# Substitutions in a helical minibinder against a Pedobacter PAS domain-containing protein

The target, a PAS domain-containing protein from an unclassified Pedobacter, possibly a single domain of it, has the sequence: MLNNALQNYYTLFEDLHVAAAILDSSNLTIDLVNQSMLELWHRPPSINGTPLLEVLPELVDQEYPMLLNKVLTTGKVHKEYGARVLLNRRKKNESVFMDYSYIPIHSSDGTRSTAVLVIATDVCEREMNKLNTVQYKRDLRALVMSAPVAMCIYRDAEFKLEAVNKCMLDLWQGSNKMDIAALQHVFHNGISYSCKQDDIMYTYTPLRNGTQVVNAVCVIAVRS

The 84-residue starting binder has the sequence: MSRRRRRRRRRRRLRNLSPRELRRLAERFLSASSALIEYLKERVDDGDDDEENIRNIERLEAAKADLEKYLAEDERERRRRRRR

Computed backbone of the complex, before any changes:
Amino acid sequence: MLNNALQNYYTLFEDLHVAAAILDSSNLTIDLVNQSMLELWHRPPSINGTPLLEVLPELVDQEYPMLLNKVLTTGKVHKEYGARVLLNRRKKNESVFMDYSYIPIHSSDGTRSTAVLVIATDVCEREMNKLNTVQYKRDLRALVMSAPVAMCIYRDAEFKLEAVNKCMLDLWQGSNKMDIAALQHVFHNGISYSCKQDDIMYTYTPLRNGTQVVNAVCVIAVRS
Amino acid sequence: MSRRRRRRRRRRRLRNLSPRELRRLAERFLSASSALIEYLKERVDDGDDDEENIRNIERLEAAKADLEKYLAEDERERRRRRRR
């Protein structure tokens, strides 16, 4: 009965998509490691029973051995998001960005830490997307602010003025010419709208988030 | 590595463990179980692979309950033997 329950749990642990390992307090020996962690480290299952720093010698000069020992001595969880970890995987000193947790495992009487649970997620794509997003925002702002055509952006259902360039401010001449009906139409229907007033062509364009929900309206005004 | 090879290796490892070693491994998994479940719940809250993570949370909670049950039964049996 205990053996069958243990077999079932071990199967779940092995097949989890989250990388996990249990390190014994004695010399940080790898007691248990699942398939996802073996793939993350690029190591074979034969590393089971081997000290962590023998398997991953690249960690010796990084902060992680000290943090693992600190978790064992203090009994307190350590978490880090977006950590840049150097691993010898496909190439020496490959940068891998991880969210990870070091969680102490206590003895049955609760008086000391006997092991550490390591849980990690590769977040390289998330971290690269953050950097690309920052760069894209800077580029778009520069384009809008430097454009020789009047432009502004209204954000959300309150139509908060998020961006406006000099050309649009000059066109308004100190009087905001906000067409709330046009903004509401485009925001709620998701359909571009154009109109011409006093030889100026106004174009209202919906802007959508990643789930294709309209969350802003871009207004462009061009003298015709 | 195929699932069949991993299953075979796992069976061989568990077969070679004494009753004391099996109990120790079960206690270690049980102690780790809450942290694993909490981590997966955080991933669900972040919208990361919700369907797979929800399924794994349910399975781990059931497997944790089974480990708790059989460890408690084993402890009661050992205590009865000591009293006699």

The site combines the target's N-terminal helical stretch, including L6, Y9, Y10 and L12, with strands bearing I22, I103, L117 and I119. Acidic target residues, including D15, D24 and D31, lie around this hydrophobic surface. The binder's second helix spans the site, flanked by its arginine-rich first helix and its third. All structures and effects on binding are computed predictions, not measurements.

## R11K and E52M

This variant brings no predicted change from the starting design, which is kept. The binder's K11 lies closer to target Q7 than the arginine does, while M52 simply takes over the glutamate's contact with target H17.

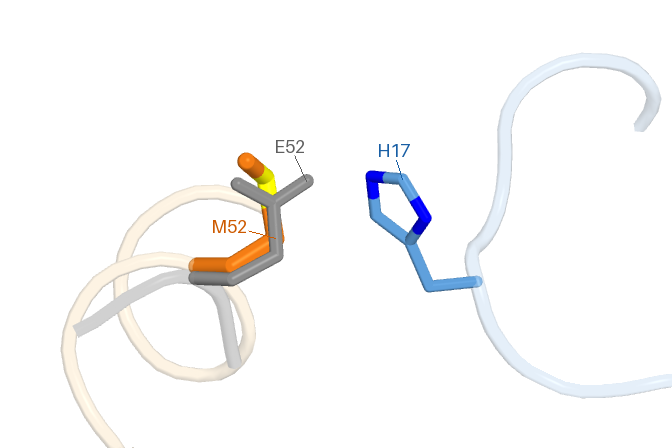
E52M beside target H17, with the old side chain gray, the new one orange and target residues blue, as in all close-ups. The close-ups each come from a single predicted structure, whose polar contacts are dashed; a bond that most other predictions lack is treated as absent in the text.

## R10M and R28G

The pair is predicted to be harmless but is not adopted. The binder's M10 keeps contact with target Y10 while losing the hydrogen bond to T11. Glycine at binder position 28 forfeits salt bridges to target D24 and D31, and the contacts do not explain why this costs so little.

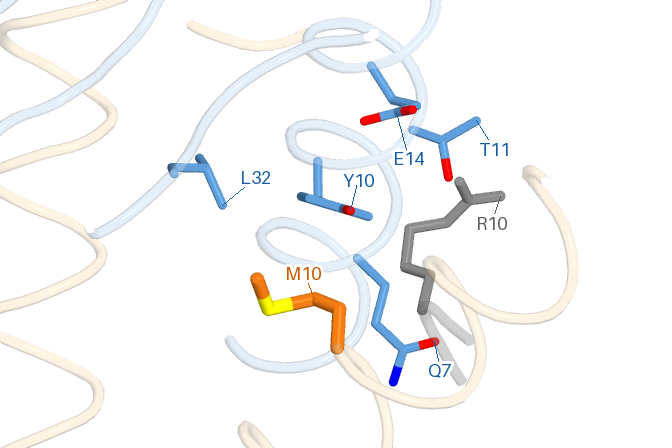
R10M with target Q7, Y10, T11, E14 and L32.

## R6M and R10F

Together these substitutions are predicted to strengthen binding, and the variant becomes the best design so far. The binder's M6 exchanges a salt bridge to target D15 for contact with E14, L38 and P45. Its F10 gives up the hydrogen bond to target T11 and rests against Q7, Y10 and L32. Binder R3 and R7 now pair with target D15, so the helix plausibly gains nonpolar packing while retaining charge pairing. Neither substitution can be credited alone.

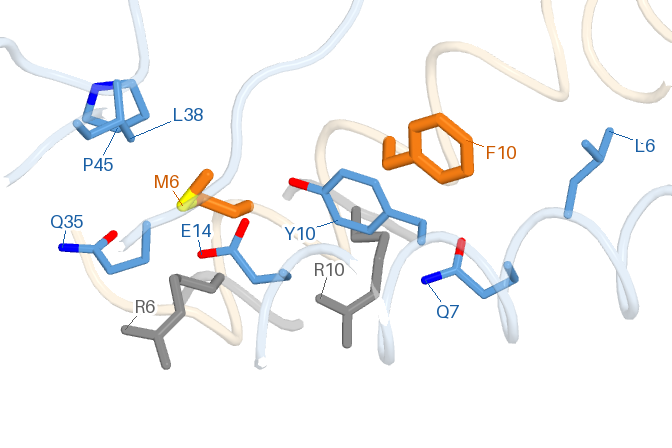
R6M and R10F with target L6, Q7, Y10, E14, Q35, L38 and P45.

## A32R, R59V and L67V

A large predicted loss rules this variant out. Where the binder's A32 only grazes the target, arginine presses against Y9, I22 and I105 and pairs with D31, and the pose shifts. Binder V59 still meets target L12, but V67 trades target A5 and Y9 for L2. Crowding at position 32 is a plausible cause, although the shorter residue at 67 may contribute.

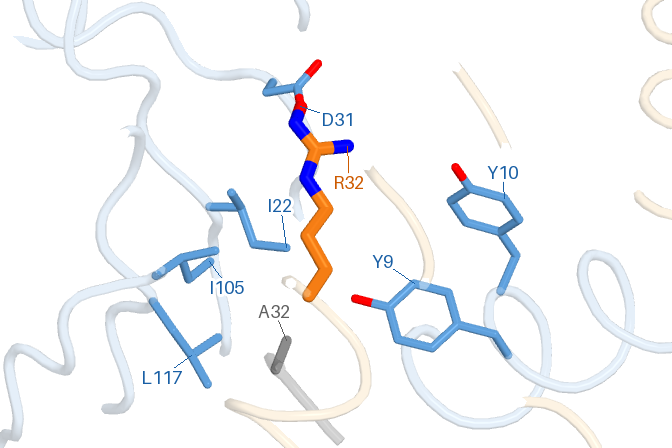
A32R with target Y9, Y10, I22, D31, I105 and L117.

## R7K, L22V and A63L

Predicted binding is essentially unchanged, and none is carried forward. The binder's K7 preserves the salt bridge to target D15, V22 meets target L2, and the larger L63 reaches target N8, Y9 and L12. More contact alone need not yield a predicted gain.

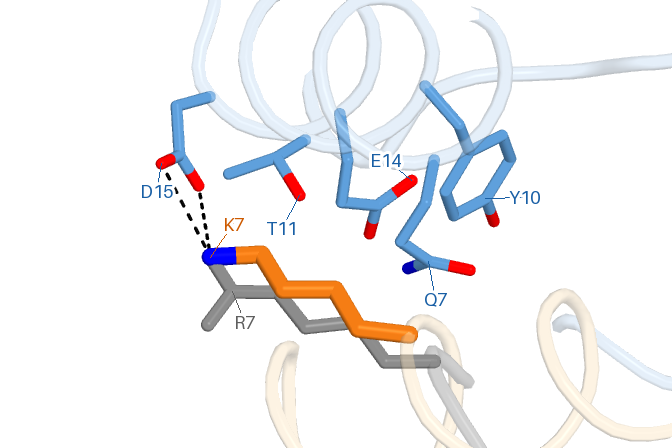
R7K with target Q7, Y10, T11, E14 and D15.

## E27L and L60K

These substitutions are expected to hurt and are dropped. Binder position 27 hardly engages the target with either residue. The binder's K60 retains the leucine's contact with target L12 and adds L16, but brings a charge beside nonpolar side chains. That mismatch may explain the loss, as may binder L36 losing contact with target F13 and I119.

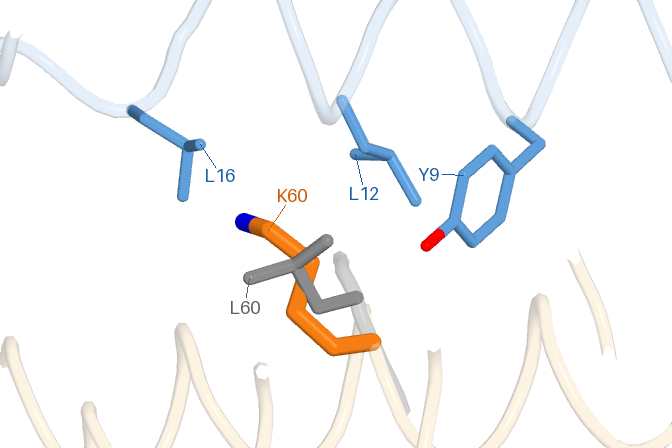
L60K with target Y9, L12 and L16.

## L22R, A32S and N56A

The variant is a predicted gain and replaces the best design so far. Unlike the marginally engaged leucine, binder R22 extends along target L2, N3 and L6 and hydrogen-bonds to N3. Binder S32 adds a hydrogen bond to target Y9 with little extra bulk. Binder A56 largely withdraws from target L16, while nearby N53 gains a hydrogen bond to target H17. The new polar contacts may be responsible, but the substitutions' shares cannot be separated.

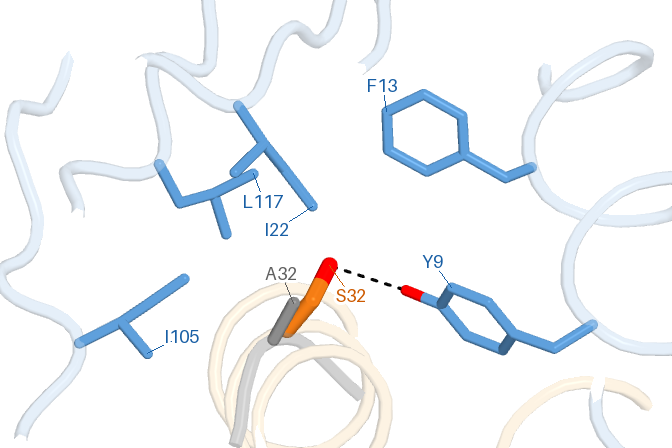
A32S with target Y9, F13, I22, I105 and L117.

## E52F and D66V

This pair is expected neither to help nor to hurt and is set aside. The binder's F52 adds target L16 to the existing H17 contact, but the hydrogen bond from binder N53 disappears. Binder position 66 remains at the fringe of target A5.

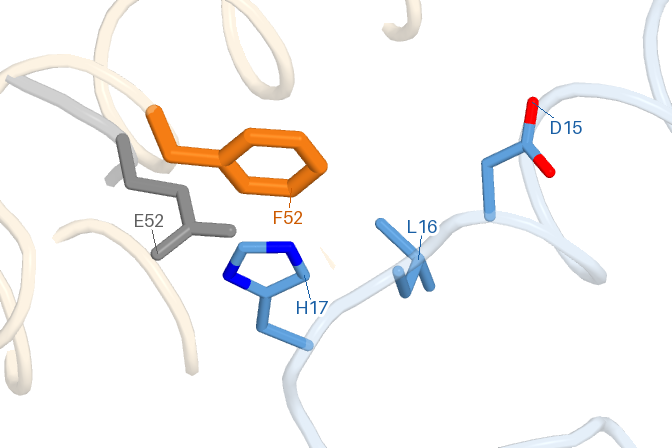
E52F with target D15, L16 and H17.

## R13Y, D66V and Y70V

By the score, this variant is level with the best design so far, which stands. Tyrosine at binder position 13 loses the salt bridge to target D31, V66 stays peripheral, and V70 keeps target M1 and L2 but no longer reaches A5. The lost contacts appear dispensable.

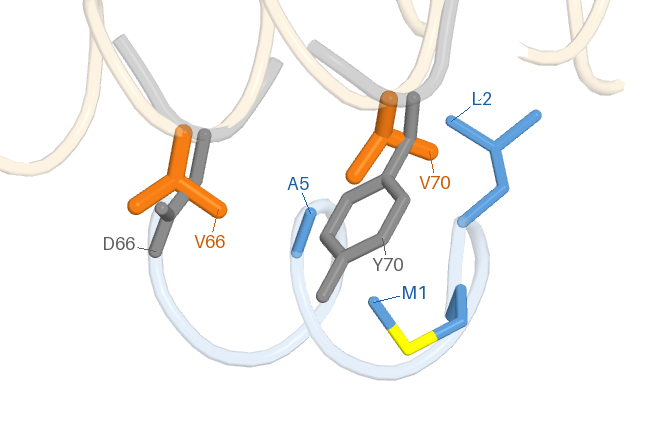
Y70V and D66V with target M1, L2 and A5.

## R3V, S33P and E52W

The combination is predicted to weaken binding and is discarded. The binder's V3 cannot maintain the salt bridge to target D15. Its P33 still touches target Y9 but loses the backbone hydrogen bond, and proline, lacking an amide hydrogen, may distort the central helix. Binder W52 retains target H17. Positions 3 and 33 are the likelier causes, though neither is isolated.

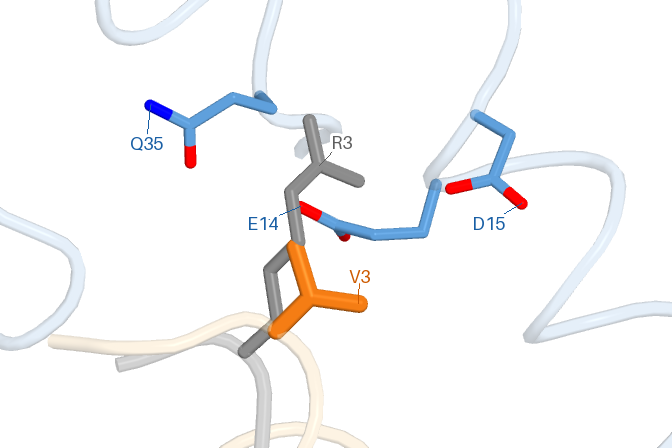
R3V with target E14, D15 and Q35.

## R11S, E27A and E52H

No appreciable gain or loss is predicted, so the best design so far stays. Binder S11 forms a hydrogen bond to target Q7, A27 makes no lasting contact, and H52 meets target H17 as the glutamate does. Binder S33 loses its backbone hydrogen bond here too, so that loss alone is unlikely to explain the proline variant.

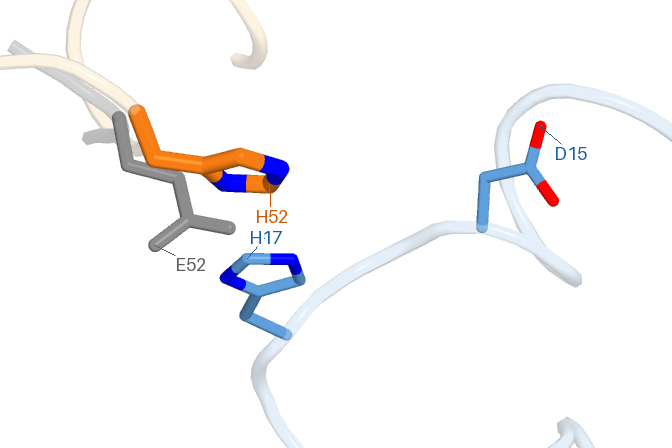
E52H with target D15 and H17.

## F29M and S32R

This variant is far inferior by the score and is rejected. The binder's M29 keeps target L6, Y9 and L32 but loses I22. Binder R32 replaces the hydrogen bond to target Y9 with salt bridges to D24 and D31, while binder R3, R7 and R13 lose theirs. Arginine at 32 accompanies both large predicted losses, suggesting that this position has little room.

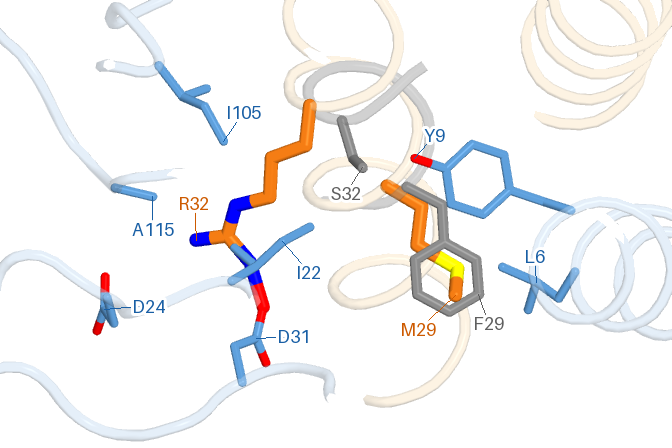
S32R and F29M with target L6, Y9, I22, D24, D31, I105 and A115, the old binder laid onto the new pose.

## S31A and Y39F

Both together are predicted to be harmless, and neither is kept. Binder A31 preserves contact with target I105. Binder F39 lies against target V18 and I119 but lacks the hydroxyl that bonds to T121; binder R43 supplies a bond there instead, perhaps compensating.

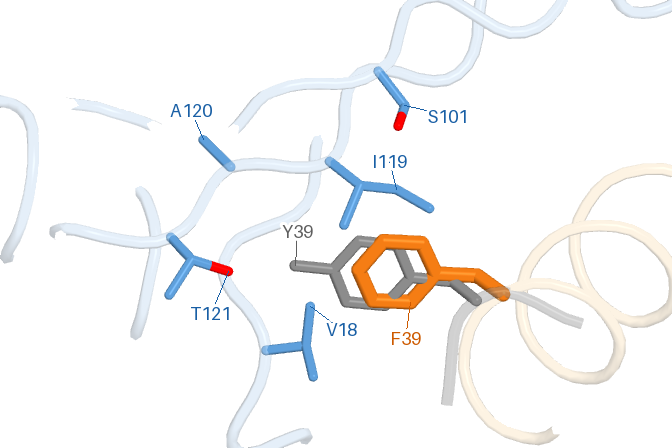
Y39F with target V18, S101, I119, A120 and T121.

## F29L and D46R

Predicted binding holds steady, leaving the best design so far in place. Binder L29 retains target L6 and Y9 while losing I22 and L32. This tolerance points further toward R32 as the problem in the F29M variant. Binder R46 gains contact with target Y81 but approaches the like-charged R126, effects that may cancel.

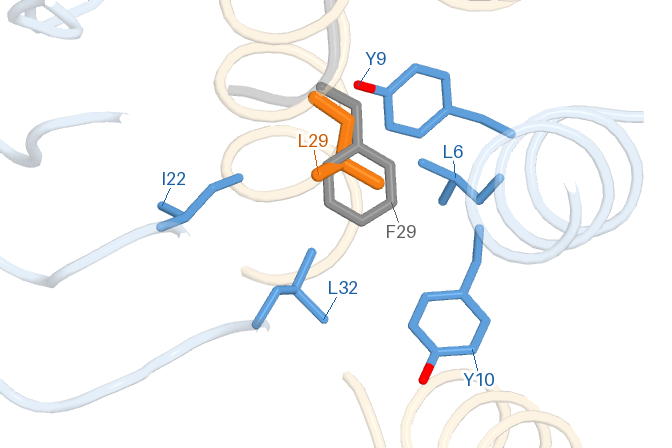
F29L with target L6, Y9, Y10, I22 and L32.

## R7K and F10V

The result is a predicted tie, and the pair is not retained. Binder K7 loses the arginine's salt bridges to target E14 and D15. Binder V10 still contacts target Q7 and Y10, so an aromatic ring seems unnecessary there.

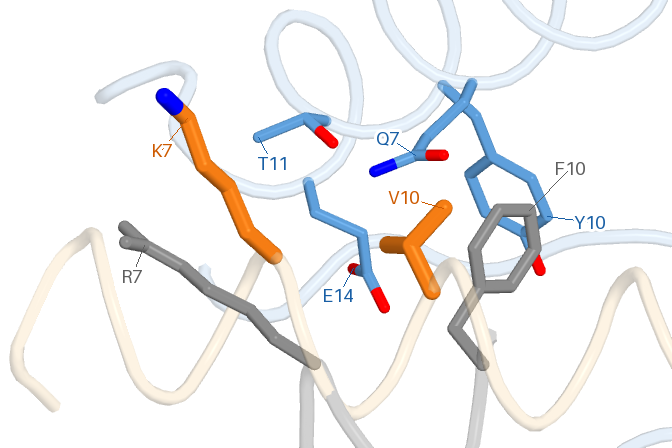
F10V and R7K with target Q7, Y10, T11 and E14, the old binder laid onto the new pose.

## R7T and Y39M

These substitutions make little predicted difference and are left out. Binder T7 also gives up the salt bridges, although R3 still pairs with target D15. Binder M39 covers target V18 and I119, and binder R43 again takes over the hydrogen bond to T121.

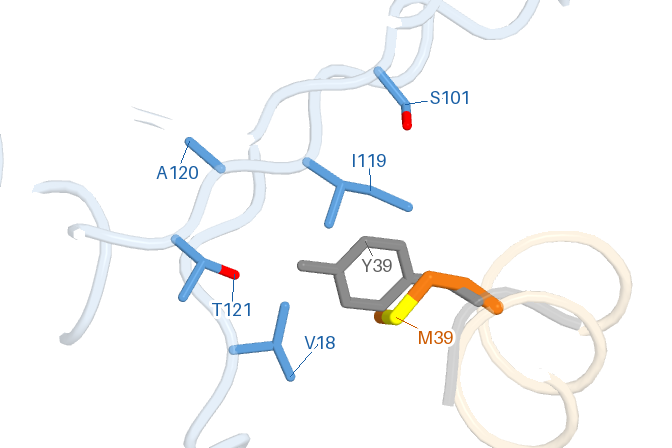
Y39M with target V18, S101, I119, A120 and T121.

## The resulting design

The best design overall carries R6M, R10F, L22R, A32S and N56A. It is far superior to the start by the score, with a confidently predicted interface.

Its sequence is: MSRRRMRRRFRRRLRNLSPRERRRLAERFLSSSSALIEYLKERVDDGDDDEENIRAIERLEAAKADLEKYLAEDERERRRRRRR

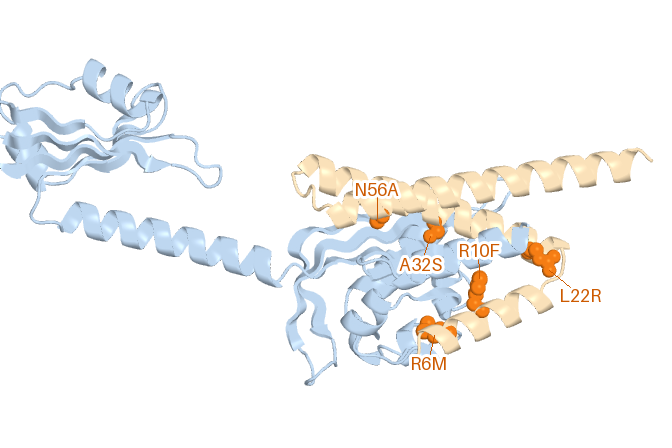
The final complex, with the target pale blue, the binder pale orange and side chains that differ from the start as orange spheres.

## What the predictions favor

The binder's second helix carries the core of the interface. The predictions favor a hydrophobic residue at 29 against target L6 and Y9, a small one at 32, with serine able to bond to Y9, and an aromatic or methionine at 39 over target I119. Binder L36, never substituted, covers target F13, L16, L117 and I119.

On the flanks, the favored design has nonpolar binder residues at 6 and 10 against target P45 and Y10, arginine at 3 near target D15, arginine at 22 reaching target N3, and leucines at 60 and 67 against target L12 and Y9. Binder positions 7, 11, 52 and 66 appear permissive.

The predictions argue most strongly against arginine at binder position 32, even though it forms salt bridges. More tentatively, since each appears only alongside other substitutions, they disfavor proline at 33, lysine at 60 and removal of the charge at 3.